User: The target is an S24 family peptidase from Snodgrassella.

Target sequence: MKTIQETYAERLEMLVQRYGQTKLAEVINSHAVLIQDWINSLKTDDENRISWHQVTKSIRQIEQLLGFERGWFDQPVQEGEFIKYSIQSELTKIPAYQVKQEHDAAESVQFRLLDIEKHLLYKSSDINNQSIKLLDIDRNWAVTHLLGLKLDDIALVTVFGDNMFPTLNESDVLFVDTSIKEFINDGVYLLSGSSNIRIRRLQRVFDEIHIINDNDKYSNQKIAVKDKVDLQVLAKVTRVWSLRRF

Starting binder: MLTPEERREIYRAEQRYLLRILLAFARMGGARITVILFNAGGDEVLRSDVTDMSEEEIREMLRNFFDRAEREQ

Modelled complex:
Amino acid sequence: MKTIQETYAERLEMLVQRYGQTKLAEVINSHAVLIQDWINSLKTDDENRISWHQVTKSIRQIEQLLGFERGWFDQPVQEGEFIKYSIQSELTKIPAYQVKQEHDAAESVQFRLLDIEKHLLYKSSDINNQSIKLLDIDRNWAVTHLLGLKLDDIALVTVFGDNMFPTLNESDVLFVDTSIKEFINDGVYLLSGSSNIRIRRLQRVFDEIHIINDNDKYSNQKIAVKDKVDLQVLAKVTRVWSLRRF
Amino acid sequence: MLTPEERREIYRAEQRYLLRILLAFARMGGARITVILFNAGGDEVLRSDVTDMSEEEIREMLRNFFDRAEREQ
């Protein structure tokens, strides 16, 4: 017999486990530290707990922002229950149990398709309505035509905007390695912002990392190497398909 | 939370995005290609073998899918 407070704590922990504390805080317009403080307060029955009205108001707001039915937080977590869809899983592999059931890895390769234009057009609170998109391709073709790629970690992205012109054009298809989650060497990367995804060149210059738009019409940024954890790297671009007119 | 205009803009963006990728692979040629879409609840809502489709057939398939999806909103 769990209290409603214990249920709220378990539901919040479930969301943190699914989305990560930082990304969850971003989606619900909060701070990662506040989410953890909330969970701790709900679990400990501490005299310094936030008021029940504040908790209830915040819970209903989270349900609305993440697209759950009103009252989702009030339902006890069932054994084996999990959240099938996450913001982070759009930028990584699809859930393994579904992939393994639907294709033979010896016969085909599945690429996750990422739509960064949609992220640029809308607030992060709408991310939970995104579909999962896959491209299933015969493995022999992929091995032959996509030499040198670690196919299991690849997602496909199209270019939006002209900030990387002439290196990248809007019709280009990008093969991105989603196993790369930090700056490792000079190259072109997908970076996460508050509510958008950006394509930038990262280059180490002495004790700085330069964040570069290859189009010289745009301003560049830089950070100290000691601050590189502030870069929220989603993937590194490893291949570009360009449609060039001859 | 989304206005009708914002929903239409999302569908148009998704349609353009999928079309760019499918046409890029079709133009390379020789691949056996299937596109698979799932909704937010994890249900498969589209599975289309596009291997032998012309570019016009791919455009029409995507148009029909997204027009239907918009009506069912």

Reply: All structures and effects on binding here are computed predictions, not measurements.

User: What does E14→A do in the binder's first helix?

Reply: Predicted affinity is lower. E14 forms salt bridges with target K118 and K133, and alanine can form neither. Their loss probably outweighs any relief from removing a negative charge near target D115. The starting design remains the template.

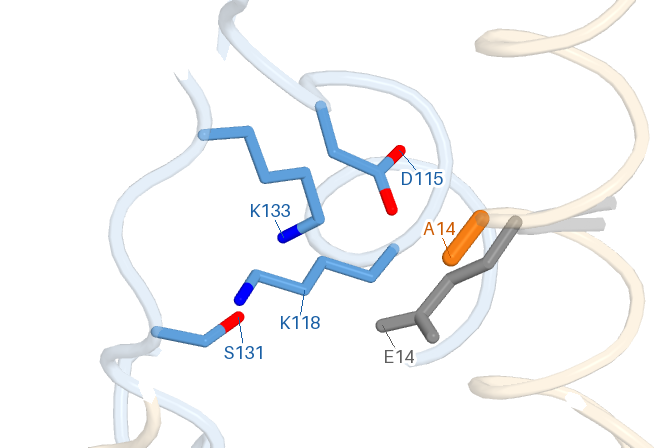
E14→A beside target D115, K118 and K133, with the old side chain gray, the new one orange and target residues blue. Dashes in these pictures mark polar contacts in a single prediction; the discussion ignores those that don't recur across predictions.

User: And D43→R, in a binder loop?

Reply: The ranking is essentially unchanged, so the template stays. Neither side chain makes lasting contact with the target, which may be why reversing the charge matters so little.

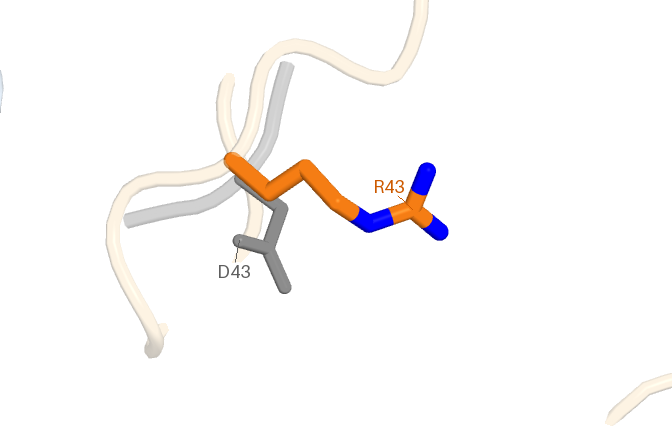
D43→R, with no target residue near enough to draw.

User: What about L2→A, E14→Q, T34→S and I36→V together?

Reply: They are predicted to destabilize the complex greatly and are dropped. A2 gives up leucine's packing against target Y122 and D126. Q14 still lies against target K133, but a neutral amide cannot form salt bridges. S34 and V36 keep their backbone hydrogen bonds to target D136 and L134. The helix-side losses are plausible causes, though no edit is isolated.

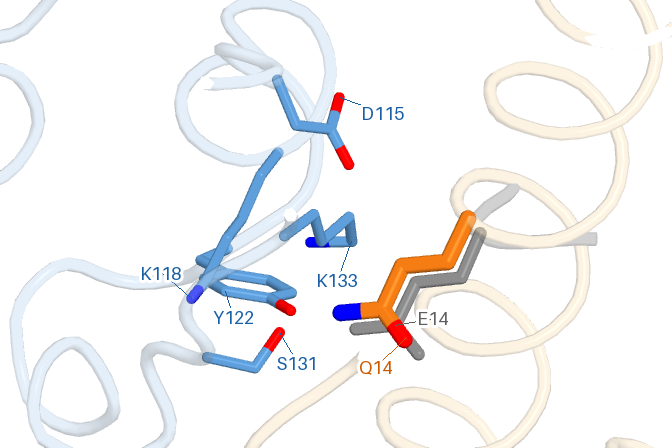
E14→Q near target D115, K118 and K133.

User: How does R32→Y fare, in the loop before the binder's first strand?

Reply: It ranks lower and is discarded. Tyrosine keeps the packing and backbone pairing with target D138, but a further hydrogen bond from the binder's backbone to that residue disappears. Binder I21 also loses contact with target L113. A looser hold on D138 may be part of the cost.

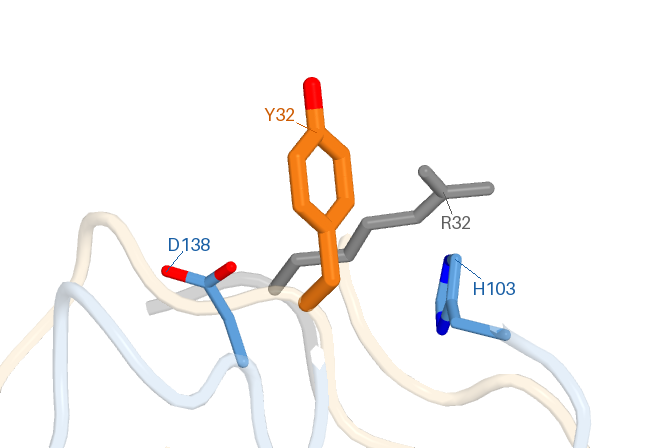
R32→Y beside target H103 and D138.

User: Suppose the step combines R16→N, I21→D, G29→N and F38→Y.

Reply: Predicted affinity is far lower, and the binder has no reliable placement, so the template stands. There, R16 forms a salt bridge with target E117, G29's backbone hydrogen-bonds to target W141, and F38 rests on target Q98, I132 and L134. I21 sits among target L113, L156, T158 and V173. Burying aspartate in that largely hydrophobic patch is a likely problem, but the four effects cannot be separated.

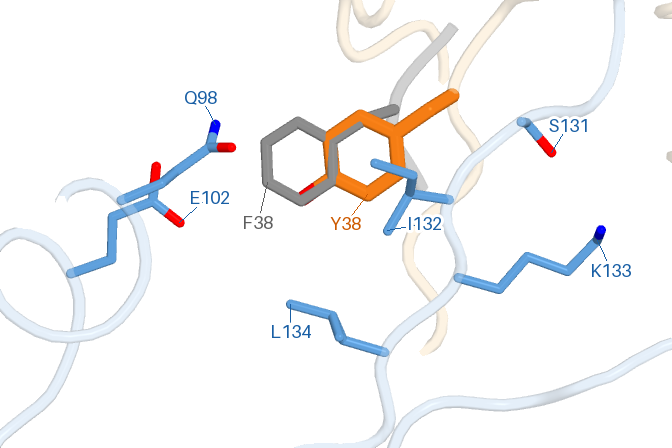
F38→Y, overlaid on the earlier pose, near target Q98, I132 and L134.

User: What happens with M28→R, at the end of the first helix?

Reply: This edit is expected to help, and it enters the template. Methionine packs against target W141 and W241, while arginine keeps only W241. Its long, flat-tipped side chain can lie well against an aromatic ring, but the contacts alone do not explain the gain.

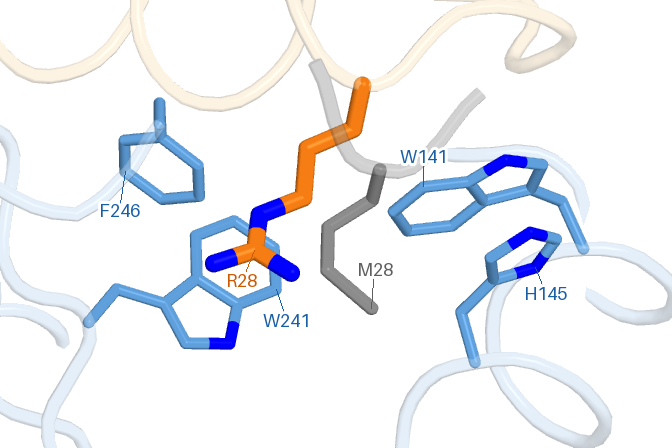
M28→R among target W141, H145, W241 and F246.

User: And E9→R with A13→M, earlier in that helix?

Reply: The pair is predicted to stabilize the complex, and both are carried forward. E9 only grazes target L121, whereas R9 hydrogen-bonds to target Y122. Methionine extends alanine's contact with target E117 to K118 and L121, offering a flexible nonpolar surface to the leucine and the lysine's carbon chain. Either edit, or both, could be responsible.

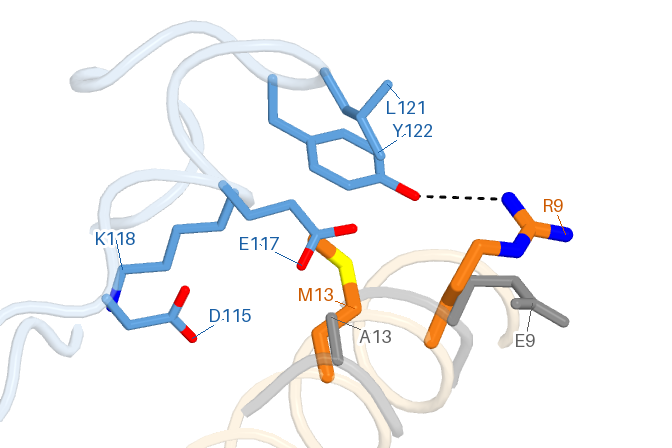
A13→M and E9→R facing target E117, K118, L121 and Y122.

User: What does G30→A do in the loop after the helix?

Reply: Predicted affinity holds about level, and the edit is not kept. Alanine packs against target I137 and W141, closer contact than glycine manages. However, binder A31 loses its packing on W141, and binder E14 its salt bridge to target K133, so gains and losses may cancel.

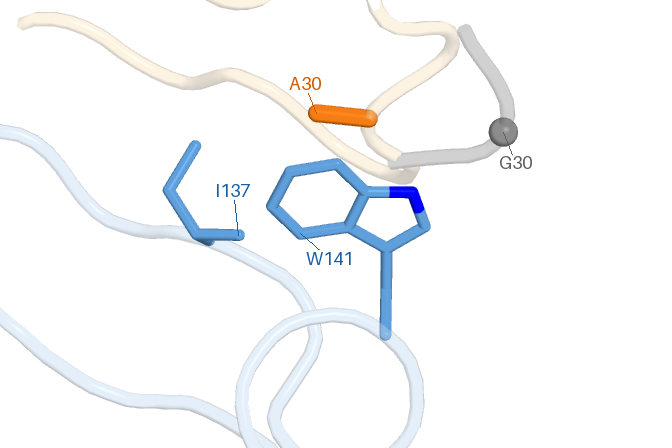
G30→A beside target I137 and W141, with the old binder overlaid on the new pose.

User: How about R16→Y in the first helix?

Reply: It ranks far lower, with no dependable pose, so R16 stays. In the current template, arginine only brushes target E117. A positive charge may suit that acidic neighbor better than an aromatic ring, but so faint a contact does not account for a drop this large.

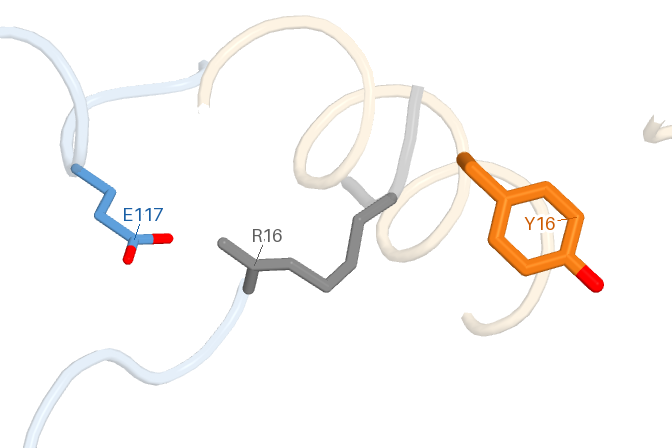
R16→Y, overlaid on the earlier pose, near target E117.

User: And G30→Y?

Reply: That is expected to hurt, and the template keeps glycine. Tyrosine packs against target W141, but binder R32 loses a backbone hydrogen bond to target D138. Since alanine is tolerated here, the bulky ring may be disturbing the loop's fit.

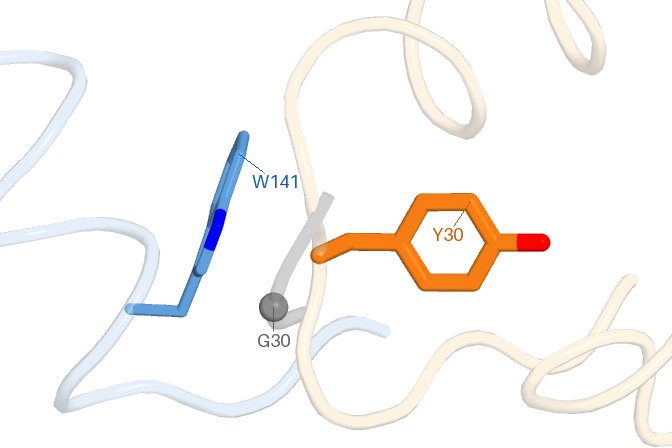
G30→Y beside target W141.

User: What comes of E6→F, E14→Y, Y17→D and L22→Y, all in the first helix?

Reply: Predicted affinity is much lower, and none is retained. The binder shifts position. F6 loses glutamate's contact with target Y122, and Y14 trades both salt bridges for packing. Y17 spreads across target L113, L114, D115, V157 and T158, whereas D17 keeps only T158 and brings a negative charge near target E117. Y22 gains packing on target L135. Lost coverage and poorer charge matching probably contribute, though blame cannot go to one edit.

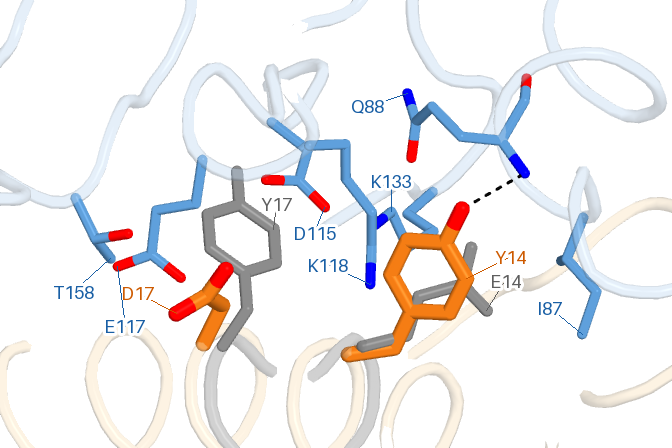
Y17→D and E14→Y near target D115, E117, K118, K133 and T158, with the old binder overlaid on the new pose.

User: What about Y17→F with the loop edits G30→A, A31→Q and R32→G?

Reply: This combination ranks higher and becomes the template. F17 gives up tyrosine's hydrogen bonds to the backbone of target L114 and L156, but keeps most of the packing and adds target K133. A30 and Q31 both pack against target W141. Q31 also takes over the backbone pairing with target D138 as G32 lets go, perhaps aided by glycine's flexibility. Elsewhere, binder R28 gains a hydrogen bond to the backbone of target S242. G30→A alone makes no clear difference, so the gain seems to need at least one of the other edits.

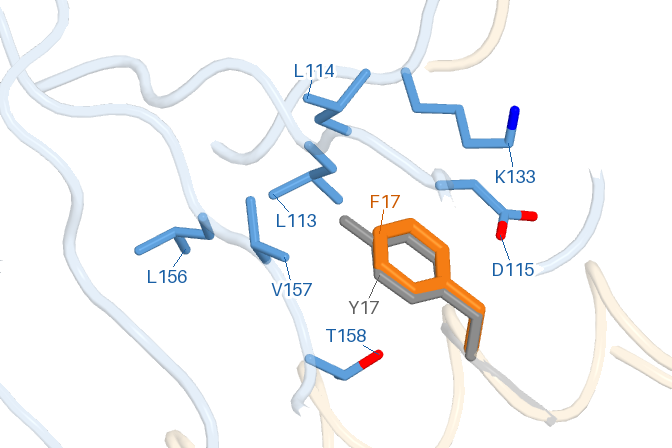
Y17→F among target L113, L114, D115, K133 and T158.

User: How do M13→I and R27→A compare, both in the first helix?

Reply: They are expected neither to help nor to hurt, and the template is unchanged. Isoleucine retains target E117 and K118 but loses L121, suggesting that this contact is dispensable. Binder position 27 only skims the target with either side chain.

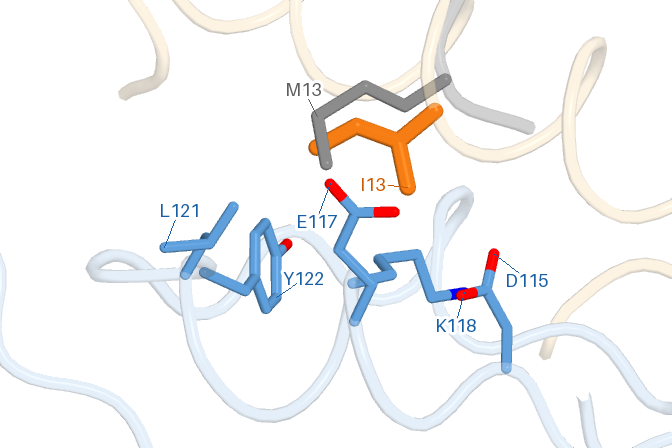
M13→I near target E117, K118 and L121.

User: And R27→M with R47→E, in the binder's second strand?

Reply: The design ranks about the same, so neither is adopted. M27 packs against target L243 and R245, and its backbone hydrogen-bonds to R245. E47 loses arginine's slight contact with target Q101 and E102. The added contacts bring no evident net benefit.

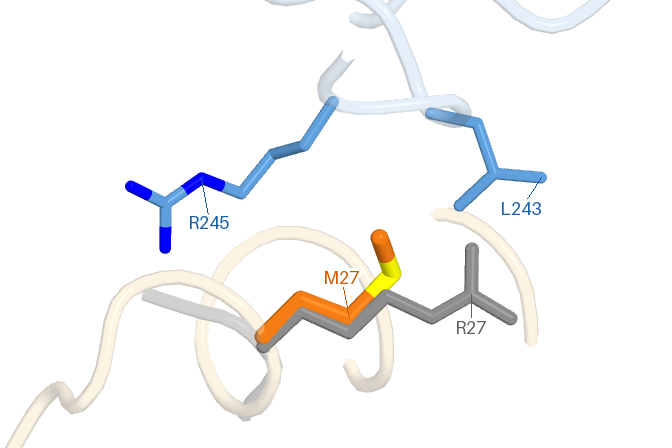
R27→M beside target L243 and R245.

User: What does I36→L do in the first strand?

Reply: Predicted stability hardly moves, and I36 stays. Leucine preserves the backbone pairing with target L134 and adds packing on L134 and D136. Binder G42 and D43 engage target K100, but binder F38 and A40 lose packing on target I132 and N129. It looks like an even trade.

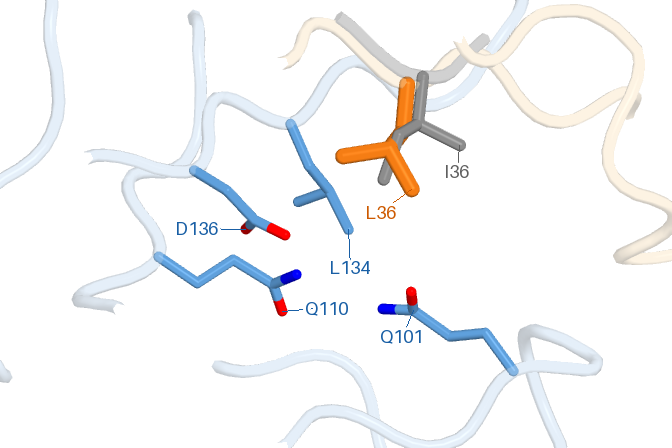
I36→L near target Q101, Q110, L134 and D136.

User: Which design is best overall, and what does this target want?

Reply: The best carries E9→R, A13→M, Y17→F, M28→R, G30→A, A31→Q and R32→G. It ranks far higher than the start and has a confidently predicted interface.

Final binder: MLTPEERRRIYRMEQRFLLRILLAFARRGAQGITVILFNAGGDEVLRSDVTDMSEEEIREMLRNFFDRAEREQ

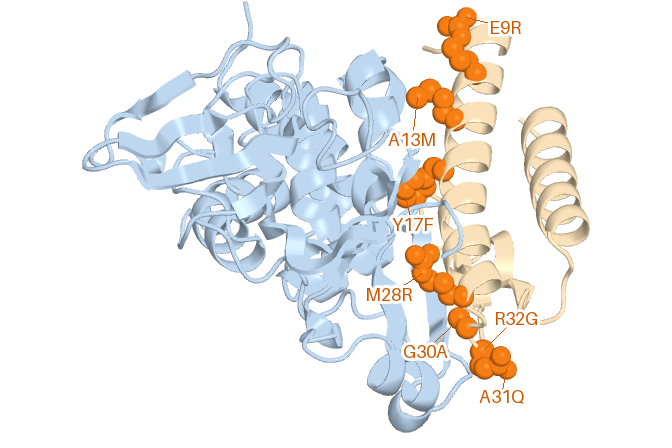
The final complex, with the target pale blue, the binder pale orange and side chains differing from the start as orange spheres.

The predictions favor a helix that lays hydrophobic side chains on the target: an aromatic at binder position 17 over target L113 and L114, I21 against target L156 and V173, and F25 among target F111, L135, I137, W141, F175 and W241. F25 is never varied, so its importance is inferred from contacts. Around these, they favor glutamate at 14 for target K118 and K133, arginine at 16 and 28, and methionine or isoleucine at 13.

They also favor a loop that packs on target W141 and pairs with the backbone of target D138, with a small residue at binder position 30. Binder T34, I36 and F38 continue that pairing along target D136, L134 and I132. Binder positions 27, 43 and 47 appear tolerant.

The predictions argue against removing the charge at binder position 14 or placing tyrosine at 16, 30 or 32. Aspartate at 17 or 21 also looks unfavorable, though that evidence comes only from combined edits.